Designing a nanobody against CyaY

The iron-sulfur cluster assembly protein CyaY poses a problem of mixed chemistry. The site is mostly a β-sheet face where nonpolar side chains lie among polar ones, bordered by lysine-bearing loops and a short helix. A binder must cover the greasy parts while supplying partners for the polar groups it buries.

Target sequence: MNETEFHQLVDSQLERIEAAIDEAGADIDYETSGNVMTLEFDDGSQIIINRQEPMREIWLASKSGGYHFKSIDGEWICSKTGLELLTLLKQECDKHADEPIDWV

Starting nanobody: EVQLVESGGGLVQPGGSLRLSCAASGFTFSNAQIAWFRQAPGKEREFVAESDLNGILYYGASVVGRFTMSRDDSKNTVYLQMNSLRAEDTAVYYCAAHVWYSNGIPGFYWGQGTLVTVSS

The two are predicted to dock like this:
Amino acid sequence: MNETEFHQLVDSQLERIEAAIDEAGADIDYETSGNVMTLEFDDGSQIIINRQEPMREIWLASKSGGYHFKSIDGEWICSKTGLELLTLLKQECDKHADEPIDWV
Amino acid sequence: EVQLVESGGGLVQPGGSLRLSCAASGFTFSNAQIAWFRQAPGKEREFVAESDLNGILYYGASVVGRFTMSRDDSKNTVYLQMNSLRAEDTAVYYCAAHVWYSNGIPGFYWGQGTLVTVSS
Repeated sequence: MNETEFHQLVDSQLERIEAAIDEAGADIDYETSGNVMTLEFDDGSQIIINRQEPMREIWLASKSGGYHFKSIDGEWICSKTGLELLTLLKQECDKHADEPIDWV
Repeated sequence: EVQLVESGGGLVQPGGSLRLSCAASGFTFSNAQIAWFRQAPGKEREFVAESDLNGILYYGASVVGRFTMSRDDSKNTVYLQMNSLRAEDTAVYYCAAHVWYSNGIPGFYWGQGTLVTVSS
């Protein structure tokens, strides 16, 4: 996967994350600055999503730890857990949030 | 200032062994997830090993059974013991850290790398 393809795939994935948060009506403030997307929760805790070009990976850091995702057959799959990125992100958001999130 | 400094790289014959060190400073070591990555010339950087926040170790498929990672929290250092080395293990090896600060500012940090050459 070349650099342009990598950034296009990552941009698409970040849009899916934003859409999921918006569709759920979740109280999560998200912002992207450069290579870093920040999700901020009511308690001030954060989840950080960072594009890591040298590995062609997306990295996610939550209060549970750091997770690395590689694009496999059109999905972003965590090498440590085997979970798809949005699935893992929803689980981590549930741990950070004060109130249950009704994911759509 | 966060610093990660790798050492122990060098030239080694196939079948040989080498131990890499990553000395860390500028953060609370117990609140960090430390990993090793490597990058061969012309290739993507790839995962080698990780010690997570609970001390559980994970290895890349290409190195499992040959490489062993360990931590020494008293020295703020992680190690990578590399055994049964092969030509395809030739790469620059990087230490990386996910760091969680008490003020809520997370960080990702890379070391500068140490070269390992496996050649007959």

All structures and binding outcomes here are computed, and none is measured. Residues are numbered sequentially along each chain, not by an antibody scheme. Every substitution is in the binder, and each round is compared with the parent sequence, the best design up to that point.

1. Problem: I105H changes a CDR3 isoleucine that has no steady contact with the target. How would you characterise its impact on the bound state? Solution: The bound state is predicted to be stabilised. H105 hydrogen-bonds to the backbone of target G44 and lies against target Q46. A polar ring probably suits this polar strand better than a hydrocarbon does. I105H is carried forward.

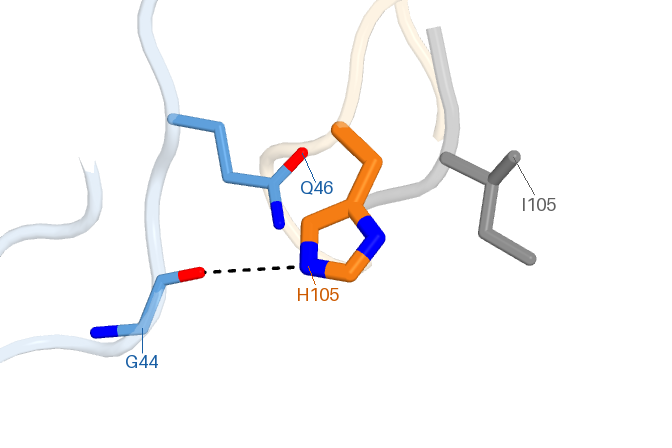
I105H beside target G44 and Q46, with the old side chain gray, the new one orange and target residues blue. Dashes in these pictures mark polar contacts in a single prediction; some don't hold up in repeat predictions, and the text doesn't count them.

2. Problem: H98P, W100L and N103S alter CDR3. H98 touches target W59 and G66 and hydrogen-bonds to target H68, W100 rests on target S62 and K63, and N103 grazes target G44. Is this variant a worse binder than the parent sequence? Solution: Yes, it is predicted to bind far worse. P98 retains only target G66, L100 touches target I48, A61 and S62, and S103 makes no lasting contact. Binder G104 and H105 also lose their hydrogen bonds, suggesting a displaced loop. The parent sequence stays.

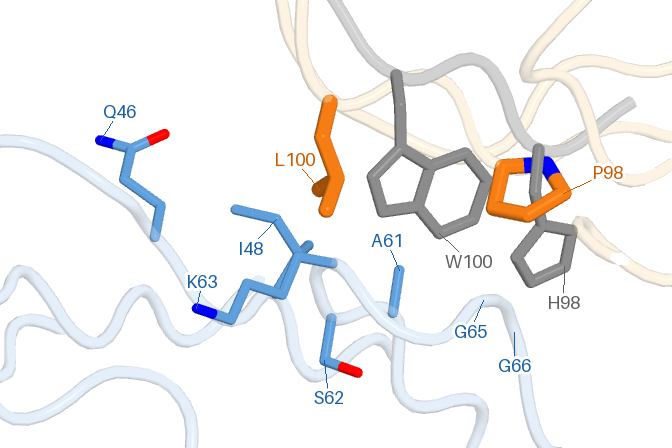
W100L and H98P near target I48, A61, S62 and G66.

3. Problem: In CDR3, W100 touches target S62 and K63, G104 pairs backbone to backbone with target Q46, and F108 covers target I48, N50, W59 and A61. Suppose W100F, G104E and F108K were present. Would the nanobody become a poorer binder? Solution: Yes, a far poorer one by prediction, with no reliable bound arrangement. Burying lysine on a largely nonpolar patch is a plausible cost, though no substitution is isolated. All are dropped.

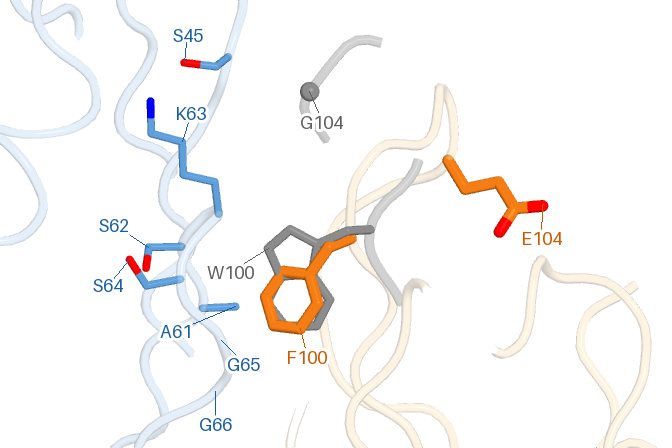
W100F and G104E, laid onto the earlier design's pose, near target S45, S62 and K63.

4. Problem: Q33 in CDR1 hydrogen-bonds to the backbone of target G66, N103 brushes target G44, and F108 covers the patch around target W59. True or false: the Q33A, N103S, F108H variant binds less tightly than the parent sequence. Solution: True, it is predicted to bind far less tightly, and the model cannot place it with confidence. Alanine has no side-chain hydrogen-bonding group and histidine is more polar than phenylalanine, so either might contribute. Nothing is kept.

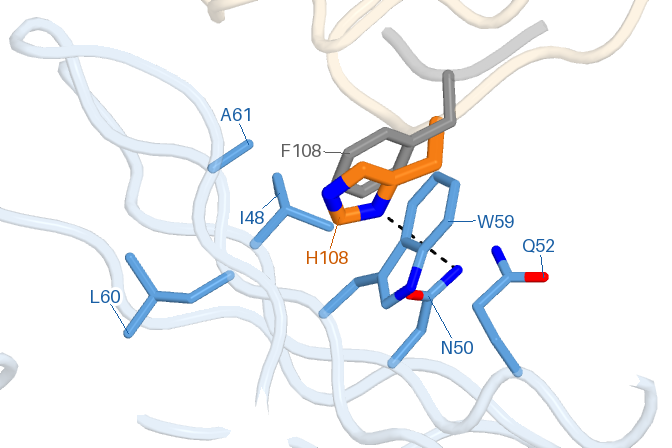
F108H near target I48, N50, W59 and A61.

5. Problem: I34 in CDR1 lacks a steady target contact, while H98 touches target W59 and G66 and hydrogen-bonds to target H68. How do I34M and H98F affect the bound state? Solution: It is predicted to be stabilised. M34 stays off the target, and F98 keeps the W59 and G66 contacts. Target H68 now hydrogen-bonds to binder E50 and touches binder F47. A nonpolar ring may suit W59 better, although M34 could help indirectly. Both are carried forward.

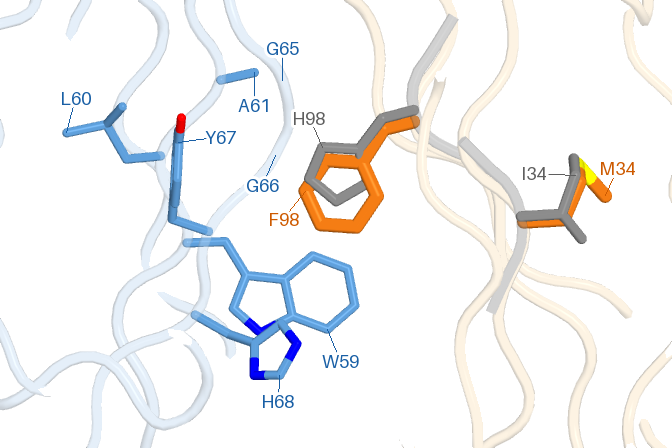
H98F and I34M, with target W59, G66 and H68.

6. Problem: In CDR2, L53 skims target S64 and G65, while L57 has no steady target contact, nor does A96 in CDR3. Is the nanobody a worse binder after L53R, L57T and A96I? Solution: No, it is predicted to bind better. R53 hydrogen-bonds to the backbones of target K63 and S64, I96 reaches target W59, and T57 stays clear. Arginine's long hydrogen-bond donor plausibly suits the loop's carbonyls, but the credit cannot be divided. All three enter the parent sequence.

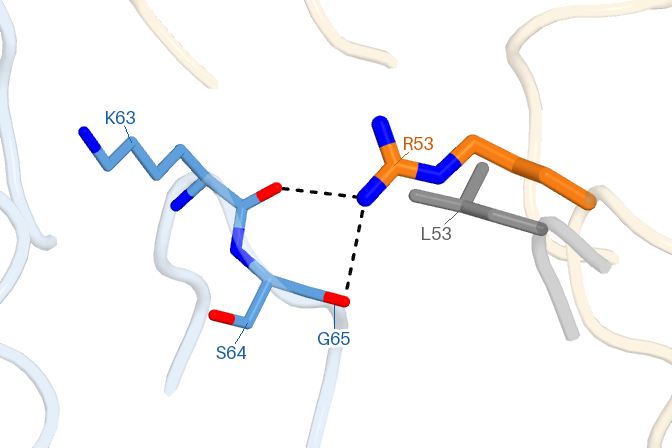
L53R beside target K63, S64 and G65.

7. Problem: N54 in CDR2 makes no lasting contact with the target. Suppose N54R were present. Would binding be poorer? Solution: Yes, it is predicted to be poorer. R54 also stays off the target, while binder W100 loses its hydrogen bond to target S62 and shifts from target G65 and G66 towards target K63 and H96. Any effect seems indirect, and the contacts do not reveal its cause. The parent sequence stands.

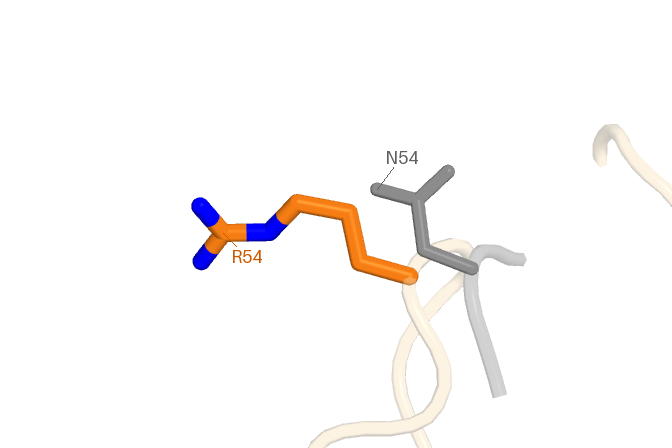
N54R, with no target residue close enough to be drawn.

8. Problem: Binder E50 in CDR2 hydrogen-bonds to target H68 and forms a salt bridge with target K80. R53 bonds to the target's K63 and S64 backbones, and F108 lies on target N50, W59 and A61. True or false: the E50D, R53Q, F108R variant binds less tightly. Solution: True, far less tightly by prediction, and no dependable complex emerges. Aspartate and glutamine shorten the reach to polar partners, while arginine brings charge to a nonpolar patch. Any could be responsible, and none is kept.

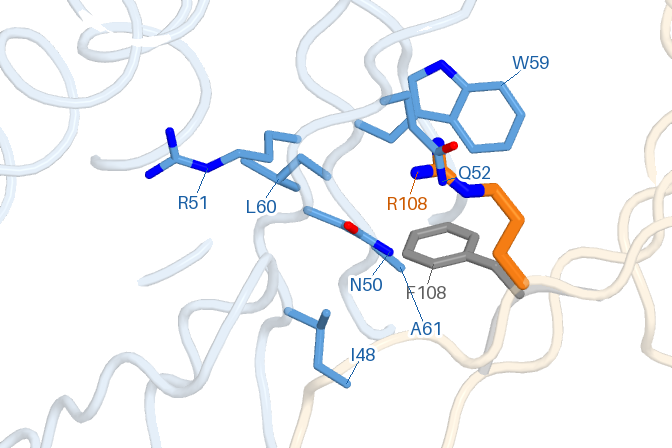
F108R, laid onto the earlier design's pose, near target I48, N50, W59 and A61.

9. Problem: R53 bonds to the target's K63 and S64 backbones, Y58 in CDR2 leans on target K80, and I96 touches target W59. What do R53G, Y58H and I96T do to the bound state? Solution: It is predicted to be greatly destabilised, leaving the binder's position uncertain. Three contacting side chains shrink at once, which probably removes too much support. The variant is discarded.

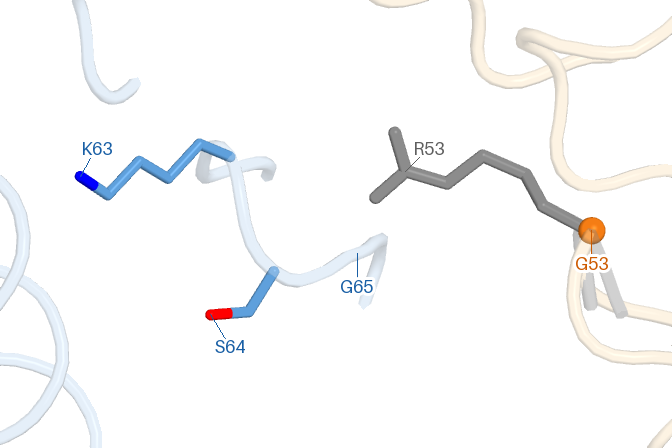
R53G, laid onto the earlier design's pose, beside target K63, S64 and G65.

10. Problem: T57 is clear of the target, I96 touches target W59, and H105 hydrogen-bonds to target G44 and Q46. Is the nanobody a worse binder after T57L, I96A and H105R? Solution: Yes, it is predicted to bind worse. L57 stays clear, A96 only grazes target W59, and R105 touches target Q46 without either hydrogen bond. Binder G104 loses its backbone pairing too. Histidine's geometry may matter more than polarity alone, though H105R is not isolated. The parent sequence is unchanged.

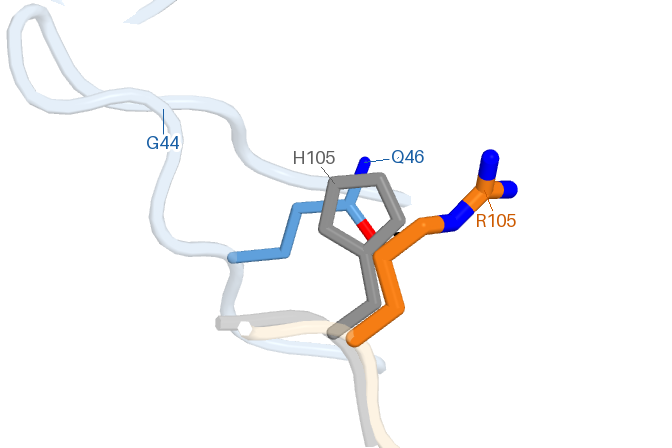
H105R beside target G44 and Q46.

11. Problem: Neither N31 in CDR1 nor N54 has a steady target contact, while I96 touches target W59. Suppose N31D, N54R and I96A were present. Would the nanobody become a poorer binder? Solution: No, it is predicted to become a better one. D31 and R54 stay off the target and A96 hardly reaches target W59, so contacts do not explain the gain. N54R alone is unfavorable in round 7, which suggests that its effect depends on the accompanying substitutions. All three are carried forward.

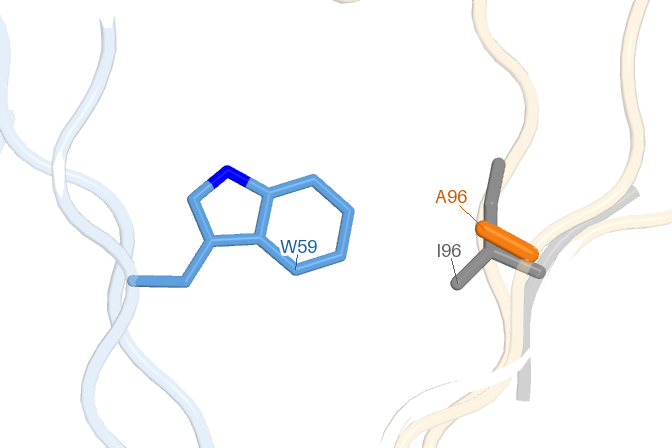
I96A beside target W59.

12. Problem: Q33 rests on target G66 and hydrogen-bonds to its backbone. True or false: the Q33I variant binds less tightly than the parent sequence. Solution: True, it is predicted to bind far less tightly, with no trustworthy placement. Isoleucine, like alanine in round 4, cannot make that bond, so the glutamine amide is probably an anchor. Q33 stays.

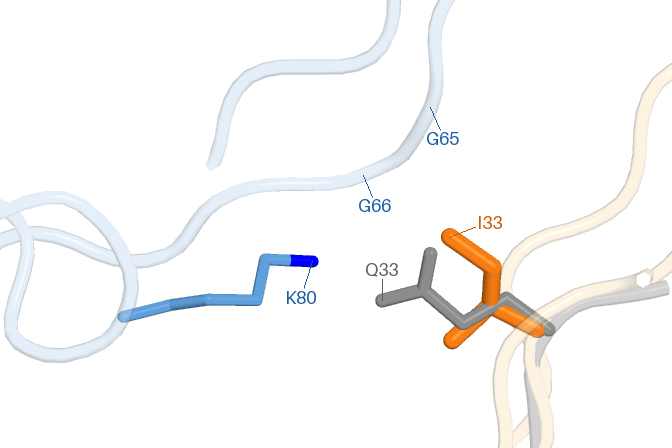
Q33I, laid onto the earlier design's pose, near target G65, G66 and K80.

13. Problem: G104 pairs its backbone with that of target Q46. How would you characterise the impact of G104S on the bound state? Solution: It is predicted to be destabilised. S104 keeps the pairing and adds contact with target S45, but binder H105 loses its bond to target G44. Even a small side chain may nudge the loop out of place. G104 is retained.

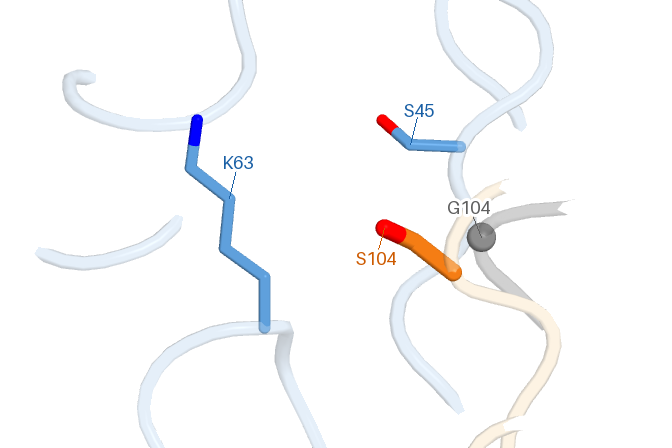
G104S near target S45 and K63.

14. Problem: In CDR3, F98 lies on target W59 and G66, G104 pairs with target Q46, and P106 touches target Q46, I48 and A61. Is binding worse after F98S, G104R and P106S? Solution: Yes, it is predicted to be far worse, and no convincing complex forms in the model. The serines give up nonpolar surface and arginine may crowd the backbone pairing, but their shares are unknown. None is adopted.

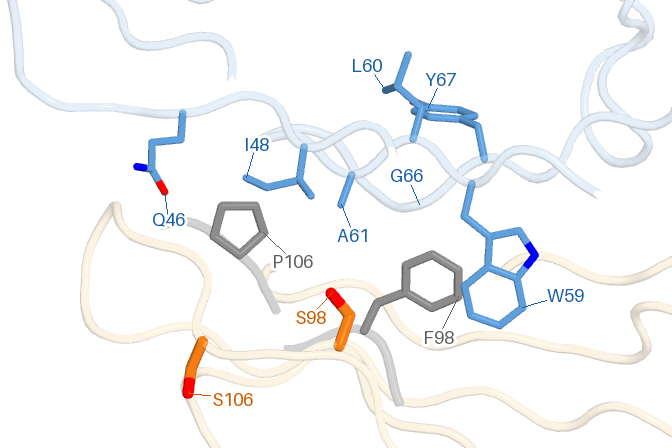
F98S and P106S near target Q46, I48, W59, A61 and G66.

15. Problem: R53 bonds to the target's K63 and S64 backbones. W100 bonds to the backbone of target S62 and covers target G65 and G66, while H105 bonds to target G44 and Q46. Would R53T, W100Y and H105Y make a poorer binder? Solution: Yes, a far poorer one by prediction. T53 loses contact, and Y105 touches target Q46 without hydrogen bonding. Y100 bonds to the target's Q46 backbone and touches target S62, K63 and H96. That new bond apparently cannot repay those lost. The parent sequence stays.

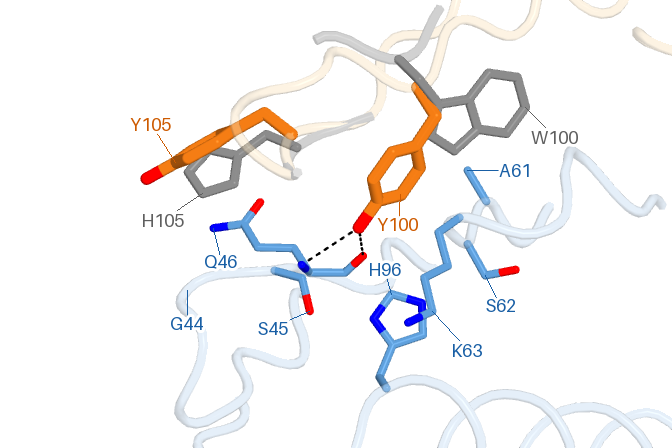
W100Y and H105Y near target G44, Q46, S62, K63 and H96.

16. Problem: W100 bonds to target S62 and covers target G65 and G66, and H105 bonds to target G44 and Q46. True or false: the W100Y, H105G variant binds less tightly. Solution: True, it is predicted to bind far less tightly. Y100 again bonds to the target's Q46 backbone and leaves the two glycines, while G105 scarcely meets target Q46. R53 is still present, so disrupting these two CDR3 positions appears sufficient for a large loss. Both substitutions are dropped.

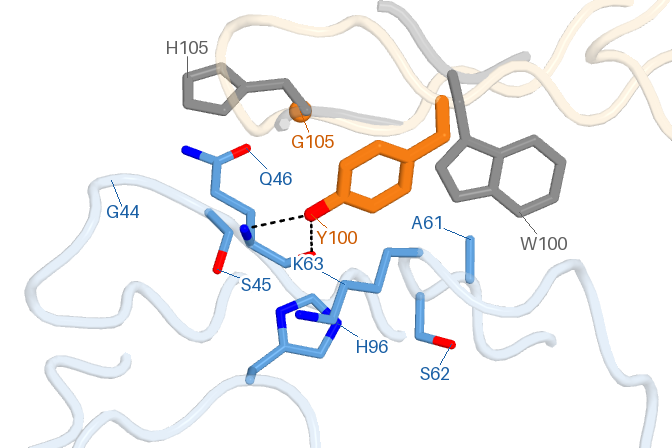
W100Y and H105G near target G44, Q46, S62 and K63.

17. Problem: F98 lies on target W59 and G66, and N103 brushes target G44 and S45. How do F98S and N103G affect the bound state? Solution: It is predicted to be greatly destabilised, with no well-defined placement. Losing the ring against target W59 is a likely cause, as in round 14, though glycine may also loosen CDR3. Neither is kept.

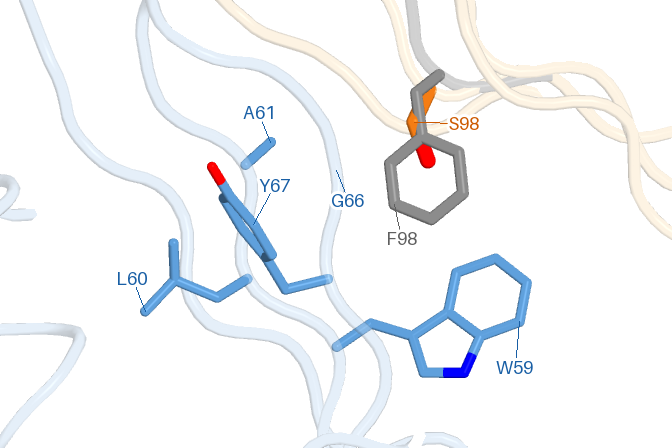
F98S near target W59, A61 and G66.

The best design is that of round 11, which carries N31D, I34M, L53R, N54R, L57T, H98F and I105H. It is predicted to bind far better than the starting nanobody, with a confidently modelled interface.

Final sequence: EVQLVESGGGLVQPGGSLRLSCAASGFTFSDAQMAWFRQAPGKEREFVAESDRRGITYYGASVVGRFTMSRDDSKNTVYLQMNSLRAEDTAVYYCAAFVWYSNGHPGFYWGQGTLVTVSS

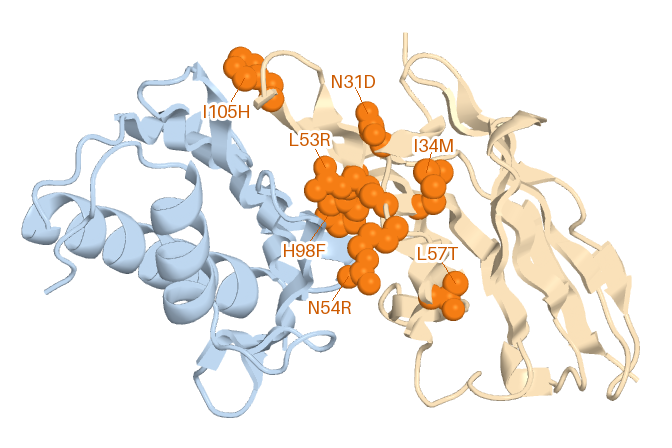
The whole final complex, with the target pale blue, the binder pale orange and side chains that differ from the start shown as orange spheres.

The predictions favor aromatic cover for the target's nonpolar centre: binder F98 on target W59 and G66, and binder F108 on target I48, W59 and A61, with binder P106 alongside. Binder framework residues F37, R45 and W110 extend that cover to target M55, although they are never varied.

Around this centre, the predictions favor hydrogen bonds to the target's backbone: binder Q33 to G66, R53 to K63 and S64, W100 to S62, G104 to Q46, and H105 to G44. Binder E50 supplies an acid for target H68 and K80, while binder Y58 rests on that lysine. The evidence is clearest for glutamine at 33, glycine at 104 and histidine at 105, where single substitutions isolate the effect. The other preferences are inferred from combinations.

On these predictions, the things to avoid in the binder are a nonpolar residue at 33, a side chain at 104, proline or serine at 98, a smaller residue at 100, a polar or charged one at 108, and replacement of H105.